The nanobody covers a surface made of largely hydrophobic strands and of loops bearing prolines, glycines and charged side chains. That surface belongs to a TIGR03067 domain-containing protein from Opitutaceae. Every structure and every effect on binding described here is computed, not measured.

Target sequence: MIDGIWEPQGAEFGGQAVPPPGLVMLIEADRYTITRESGERDEGRIEISGDGSAGWHEIDIVCEQGAGAGQRLRAIMRRRGNLLQLCYHAEENGERPQAFVSRRGSLAVLVRYRRIGDG

Starting nanobody: QVKLQESGGGLVQPGESLTLSCAVSVRVPNYYDSGWYRQAPGKQREMVASIYDDGTTHYLDSVKGRFTVSRDNTKNTVKLQMNSLKPEDTAIYYCNAFDNRSGFFILYWGQGTQVTVSS

The predicted pose of the binder on its target:
């Protein structure tokens, strides 16, 4: 469904554009691997819920290895061809976002990825 | 895991100064690095000052000219110099930091330090 090699194109927090992280994200089934320019790796799981009838999925990002190990982020996700949008609450176990927007005063982070390969 | 520890709060008279300090267990990169928020009883938590990795700062309008945020990267500390304190500045002050080393932006908060400006 979202398998592939993904590169962040842009990010927003608090109603403002922020620099996207310099990384590549490989998704294989329910697992992700993030590789930074430094060569550092982070791994974890993407737990998907719901049937996607609303046009997007509720997911949890479960960080298992690397700097964020042990963290769980509550998110929503949707794919539009070679574009993937991920919106998540920046605090661990925070309130799941209900829209793909980062408004002033919210703690939601919105990231847009472009597919750059099949993996 | 990132840990934050505030210090420097207390009870002061109007017009006096305080310096708040926040020790951060690791240096977290990004220009959304660190900041100070405050929360008075019955009010929403509000951003007071923020300092990015490149040294750029932002302030709440009501504290501009009185408060100064700074970073000492050799000590992994963020400071808030508060001059000309007013009773309206009474609040619990929290430092925060983003940790993006995992490839996701994760926000951490300190426990808070009380600042009370007597009337």
């Amino acid at each position: 469904m979202i398998d592939g090699i993904w590169e962040p194109q842009g990010a927003e927090f608090g109603g403002q554009a922020v620099p996207p992280p310099g990384l590549v994200m490989l998704i294989e089934a329910d697992r992700y691997t993030i590789t930074r320019e430094s060569g550092e790796r982070d791994e974890g799981r993407i737990e998907i819920s719901g049937d996607g009838s609303a046009g997007w999925h509720e997911i949890d990002i479960v960080c298992e290895q690397g700097a964020g190990a042990g963290q769980r982020l509550r998110a929503i996700m949707r794919r539009r061809g070679n574009l993937l949008q991920l919106c998540y609450h920046a605090e661990e176990n925070g309130e799941r976002p209900q829209a793909f927007v980062s408004r002033r005063g919210s703690l939601a982070v919105l990231v847009r990825y472009r597919r750059i390969g099949d993996g | 895991q990132v840990k934050l520890q505030e210090s420097g709060g207390g009870l002061v008279q109007p017009g006096e100064s305080l310096t708040l300090s926040c020790a951060v267990s690791v240096r977290v990169p990004n220009y959304y690095d660190s900041g100070w928020y405050r929360q008075a009883p019955g009010k929403q938590r509000e951003m007071v000052a923020s300092i990015y990795d490149d040294g750029t700062t932002h302030y709440l309008d009501s504290v501009k000219g009185r408060f100064t945020v700074s970073r000492d990267n050799t000590k992994n500390t963020v400071k808030l110099q508060m001059n000309s304190l007013k009773p309206e500045d009474t609040a619990i002050y929290y430092c925060n930091a983003f940790d993006n080393r995992s490839g996701f932006f994760i926000l951490y908060w300190g426990q808070g330090t009380q600042v009370t400006v007597s009337s």

Residues are numbered sequentially along each chain, not by an antibody scheme. Edits always refer to the binder, and each variant is compared with the parent sequence, the best design up to that point.

Q: What's the likely effect of F98L, in CDR3?

A: Likely a gain in binding. Leucine packs against target F13, as phenylalanine did. In the framework, Y37 gains contacts with target L107 and the backbone of target G105, and R45 forms a salt bridge with target E91. The smaller side chain may let the framework settle closer. F98L is carried forward.

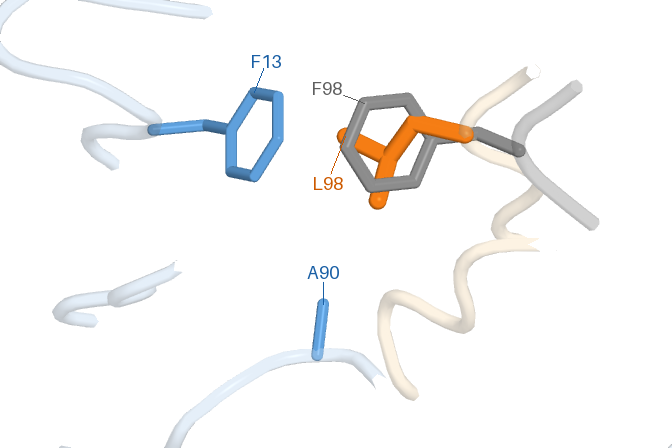
F98L near target F13 and A90, with the old side chain in gray, the new one in orange and target residues in blue. Each close-up shows one of several predicted models, with close polar atoms joined by dashes; the text counts only contacts that most of the models share.

Q: Should I prioritize N100R with L107F, both in CDR3, when choosing which binders to make?

A: No, predicted binding falls. R100 reaches target P19, whereas asparagine only grazed target P21. F107 loses leucine's backbone hydrogen bond with target A90 and bonds to target Q71 instead. The pose shifts, and the salt bridge from binder R45 disappears. The ring may be too bulky, though this variant cannot separate the two edits.

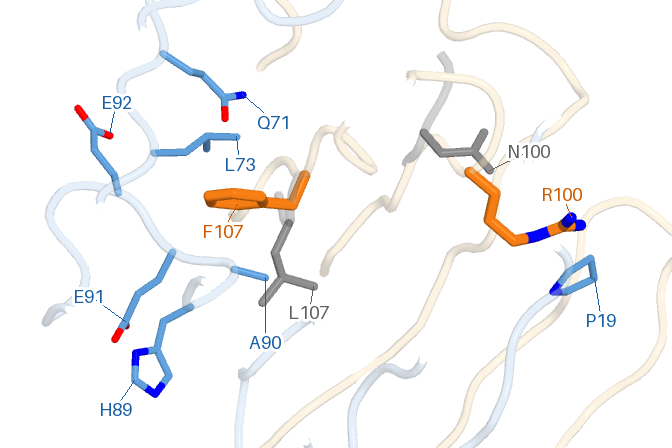
N100R and L107F with target P19, Q71, L73, A90 and E91.

Q: Would the L98Y variant be expected to bind more weakly than the parent sequence, or more strongly?

A: Much more weakly, most likely. Tyrosine still touches target F13, but the contacts that binder Y37 and R45 gained with F98L are lost. Leucine seems to fit here better than either aromatic ring.

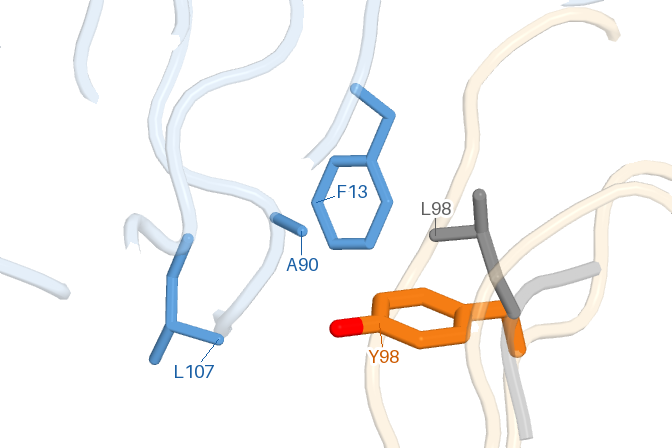
L98Y beside target F13, A90 and L107.

Q: Is it fair to say that Y59I in CDR2, with R101V and F105I in CDR3, outperforms the parent sequence?

A: No, it is predicted to underperform by a wide margin. Positions 59 and 101 lose their backbone hydrogen bonds to target R104 and R36, respectively. I105 keeps target P21 and V109 but no longer reaches A11, V18 or V111. Thinner coverage of that hydrophobic patch is one plausible cause among several.

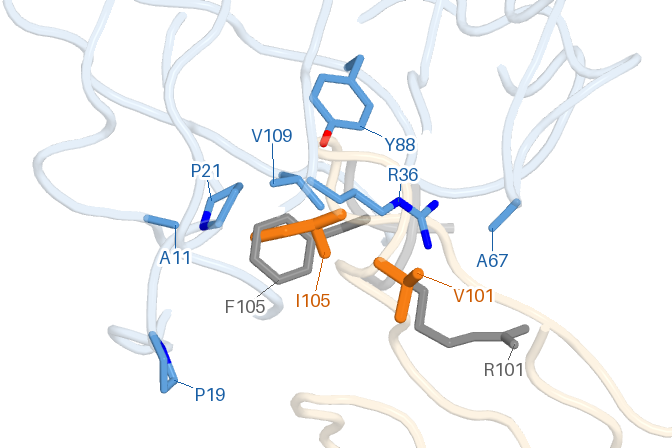
R101V and F105I with target A11, P21, R36, Y88 and V109.

Q: What's the likely effect of S102T, in CDR3?

A: Likely no real change in binding. Threonine keeps serine's contact with target A67 and adds G68, while binder Y37 loses its hydrogen bond to target G105. The extra methyl group appears tolerated, but serine stays.

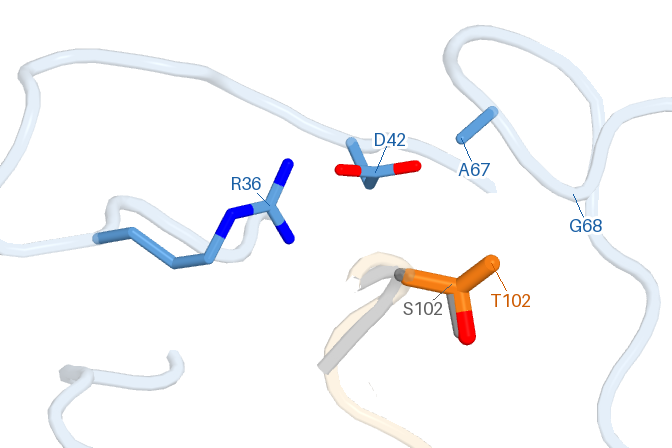
S102T near target R36, D42, A67 and G68.

Q: Should I prioritize L107Y?

A: No, predicted binding falls sharply. Leucine packs against target A90 and L107 and pairs its backbone with A90. With tyrosine, the model cannot place the binder reliably, so there are no new contacts to interpret. A large ring may simply not fit.

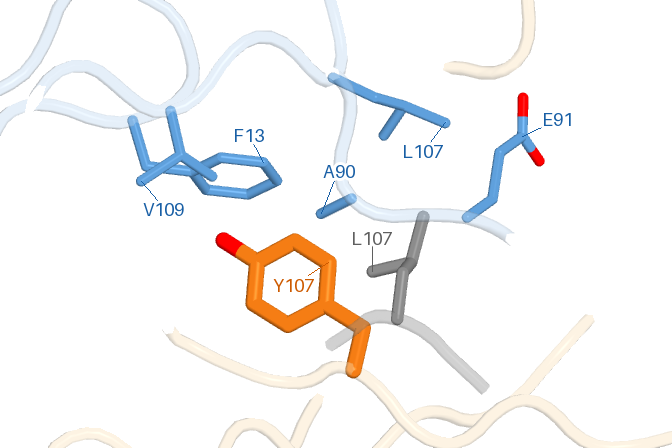
L107Y with target F13, A90, E91, L107 and V109.

Q: Would Y31K, in CDR1, be expected to weaken binding or strengthen it?

A: Strengthen it, most likely. Tyrosine lay against target V18 and P19, whereas lysine has no lasting partner. Binder F104 gains a contact with target M25, but the contacts do not clearly explain the improvement. Y31K joins F98L in the parent sequence.

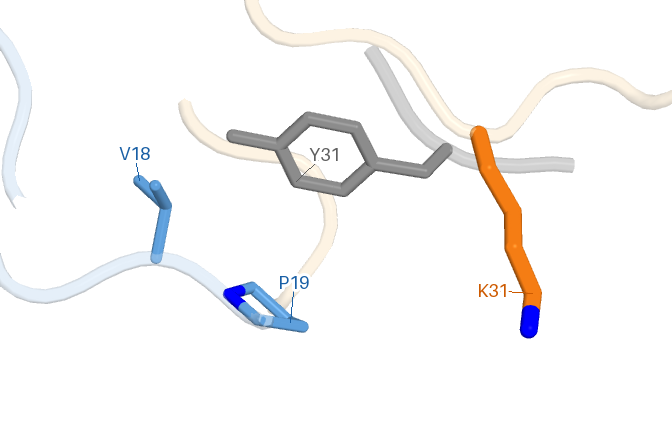
Y31K near target V18 and P19.

Q: Is it fair to say that G103V, in CDR3, outperforms the parent sequence?

A: No, it underperforms in the prediction. Glycine only brushes target P21, L23, I34 and R36. Valine packs against I34, but binder F104 loses that same partner, and binder F105 loses target V111. A branched side chain here may crowd its neighbors or restrict the loop's turn.

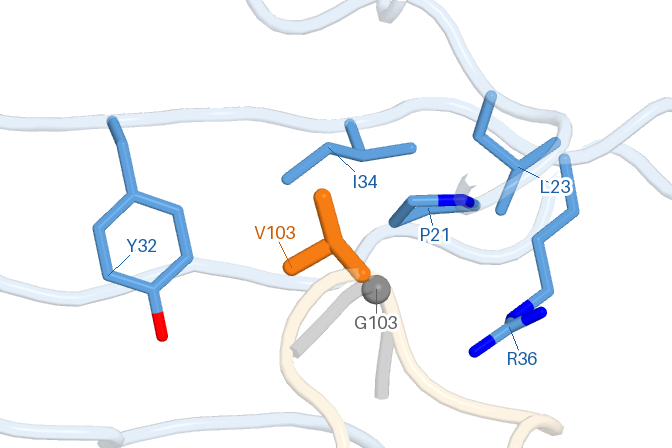
G103V among target P21, L23, Y32, I34 and R36.

Q: What's the likely effect of N100S?

A: Likely no real change in binding. Asparagine and serine both just skim target P21, so neither small polar side chain seems to contribute much. The parent sequence keeps asparagine.

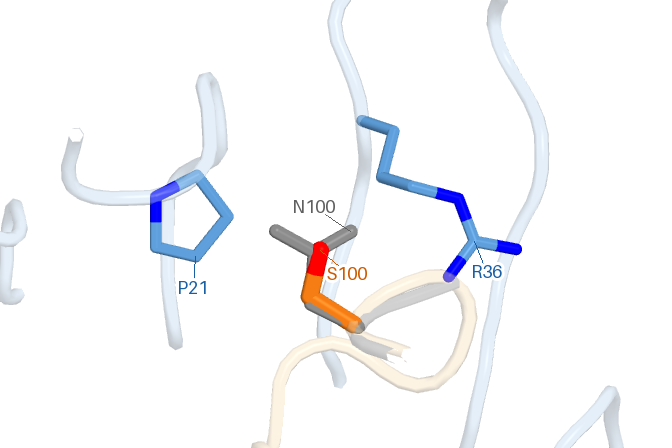
N100S near target P21 and R36.

Q: Should I prioritize L98Y now that the parent sequence carries Y31K?

A: No, predicted binding again falls steeply. The contact with target F13 survives, but binder Y37 lets go of target G105 and L107, and framework residue M47 also leaves G105. In both backgrounds, tyrosine appears to disturb the framework's fit.

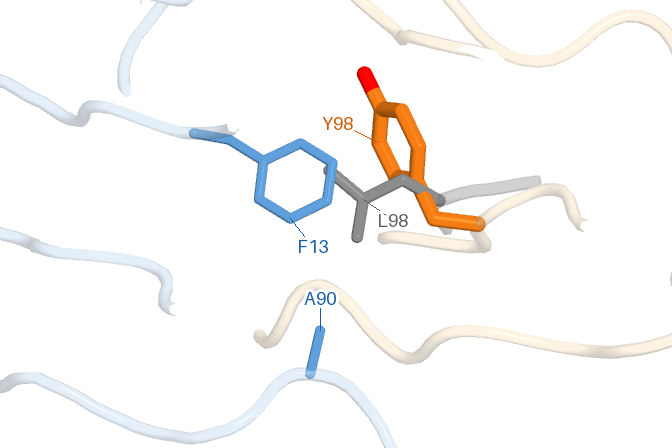
L98Y beside target F13 and A90.

Q: Would L98R, S102R and F105R together be expected to bind more weakly or more strongly?

A: Far more weakly, most likely. R98 still touches target F13. R102 forms a salt bridge with target D42 but also lies near the like-charged target R36. R105 gains a hydrogen bond to the backbone of target P19 while giving up all of phenylalanine's hydrophobic packing. Charge in such nonpolar surroundings is probably costly, although no single edit can be blamed.

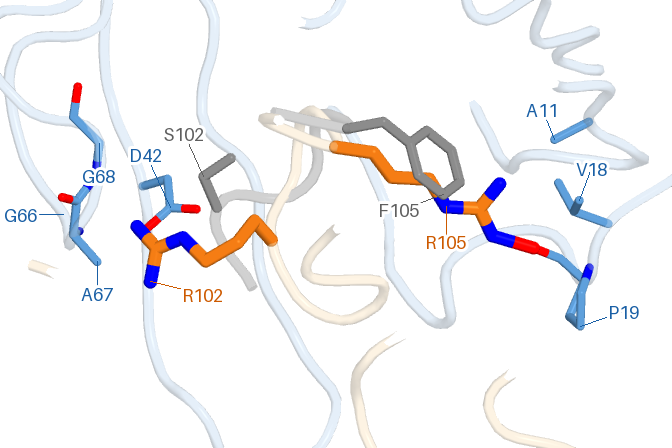
S102R and F105R with target A11, V18, P19, D42 and A67.

Q: Is it fair to say that D54S in CDR2, with F105Y and I106T in CDR3, outperforms the parent sequence?

A: No, its predicted binding is weaker. Position 54 loses a faint contact with target Q16. Y105 retains the ring's packing and adds a hydrogen bond to the backbone of target P19, while T106 hydrogen-bonds to target Q71, where isoleucine had packed. The contacts offer no clear explanation, but the new bonds may not repay the cost of taking hydroxyl groups out of water.

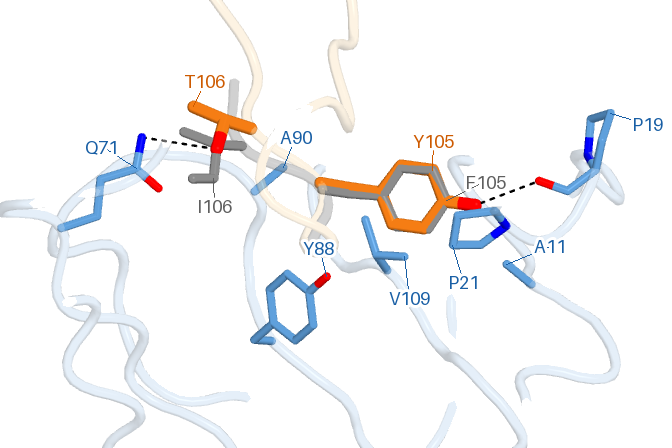
F105Y and I106T with target P19, P21, Q71, Y88 and V109.

Q: What's the likely effect of T56A in CDR2, combined with F105Y and L107K?

A: Likely a large loss in binding. Alanine drops threonine's contact with target Q16, and this time Y105 misses target A11, P21 and V111. K107 keeps the backbone bond with target A90 but stops packing against it. Binder Y37 and M47 lose contacts too, so the damage may come from several places.

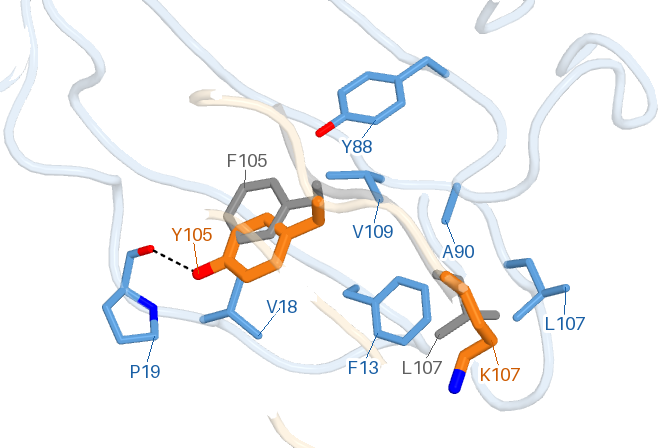
F105Y and L107K with target V18, P19, Y88, A90, L107 and V109.

Q: Should I prioritize T56S, Y59V and F105T together?

A: No, predicted binding drops a long way. S56 loses target Q16, and V59 loses the backbone hydrogen bond to target R104. T105 touches target Y88 and V109 but leaves A11, V18, P21 and V111. Threonine is probably too small for this patch, though the CDR2 edits may share the blame.

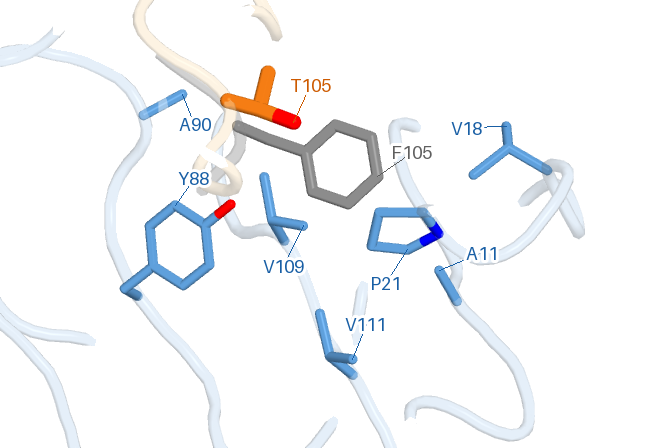
F105T with target A11, V18, P21, Y88, V109 and V111.

Q: Would L107F on its own be expected to weaken binding or strengthen it?

A: Weaken it greatly, most likely. As before, the backbone bond with target A90 gives way to one with target Q71, and the pose shifts. Binder D99 gains a salt bridge with target R36, but binder Y37, M47 and Y52 all lose contacts. This edit is therefore enough to displace the modelled binder, presumably through its bulk.

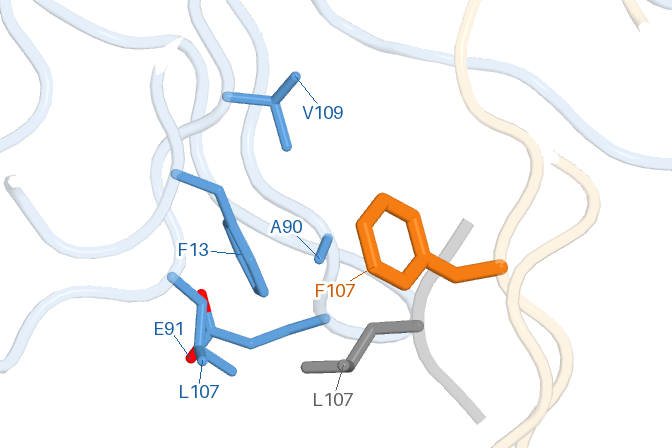
L107F with target F13, A90, E91, L107 and V109.

Q: Is it fair to say that T56V and T57I in CDR2, with R101A in CDR3, outperform the parent sequence?

A: Yes, the variant is predicted to bind better. V56 keeps the packing against target Q16, and position 57 has no steady contact before or after. A101 preserves the backbone hydrogen bond to target R36, and binder Y52 and L107 both gain contact with target F13. Removing a positive charge near R36 may help, but no edit is tested alone. All three are carried forward.

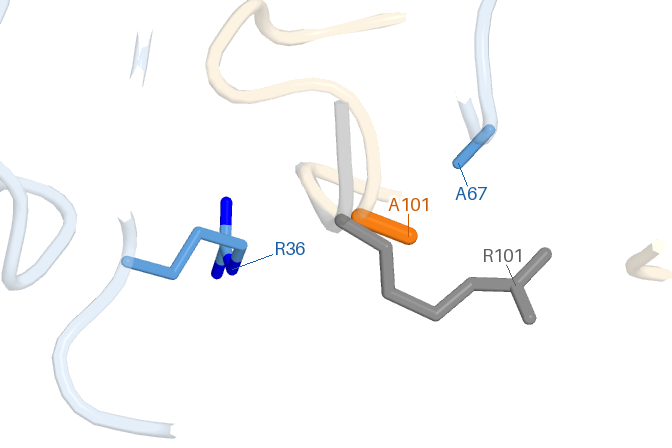
R101A near target R36 and A67.

Q: What's the likely effect of I106K with L107V?

A: Likely a gain in binding. K106 trades packing on target Q71 for a salt bridge with target E92. V107 keeps the backbone bond with target A90 and the packing on target F13, A90 and L107, and adds E91. Charge pairing and a compact side chain could each contribute. Both edits are kept.

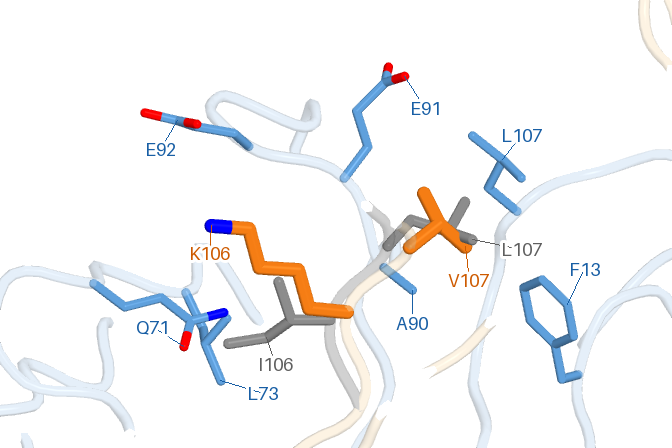
I106K and L107V with target F13, Q71, A90, E91, E92 and L107.

The best design overall carries Y31K, T56V, T57I, F98L, R101A, I106K and L107V. It is predicted to bind far better than the starting nanobody, with a confidently modelled interface.

Final sequence: QVKLQESGGGLVQPGESLTLSCAVSVRVPNKYDSGWYRQAPGKQREMVASIYDDGVIHYLDSVKGRFTVSRDNTKNTVKLQMNSLKPEDTAIYYCNALDNASGFFKVYWGQGTQVTVSS

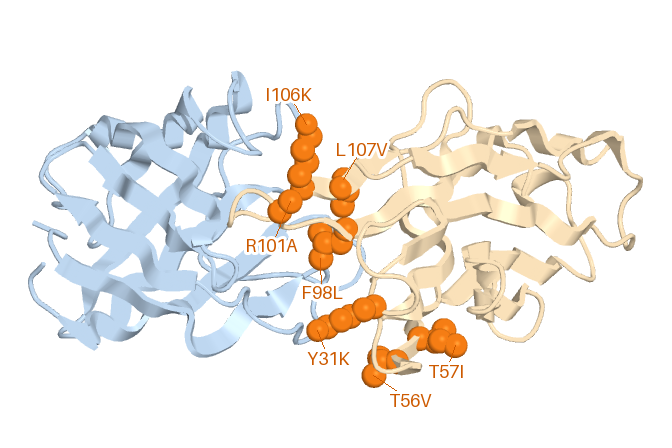
The whole final complex, with the target in pale blue, the binder in pale orange and side chains that differ from the start as orange spheres.

The predictions favor a binder whose CDR3 lays two phenylalanines on the target's hydrophobic surface. Binder F104, never edited here, sits among target Y32, I34, I61, C63, L73, L86 and Y88. Binder F105 covers target A11, V18, P21, V109 and V111, with a backbone hydrogen bond to Y88. Every variant replacing F105 fares worse, though each also carries other edits.

Around this core, the models prefer aliphatic side chains: leucine at binder position 98 against target F13, and valine or leucine at 107, with its backbone paired to target A90. Glycine suits position 103, and small polar residues suffice at 100 and 102. Alanine at 101 and lysine at 106, facing target E92, each belong to a favorable combination. The best design also keeps framework R45 paired with target E91, and CDR2 against target Q16 and R104.

The predictions argue against aromatic rings at binder positions 98 and 107, valine at 103, and trading hydrophobic packing at 105 for charge or extra hydrogen bonds.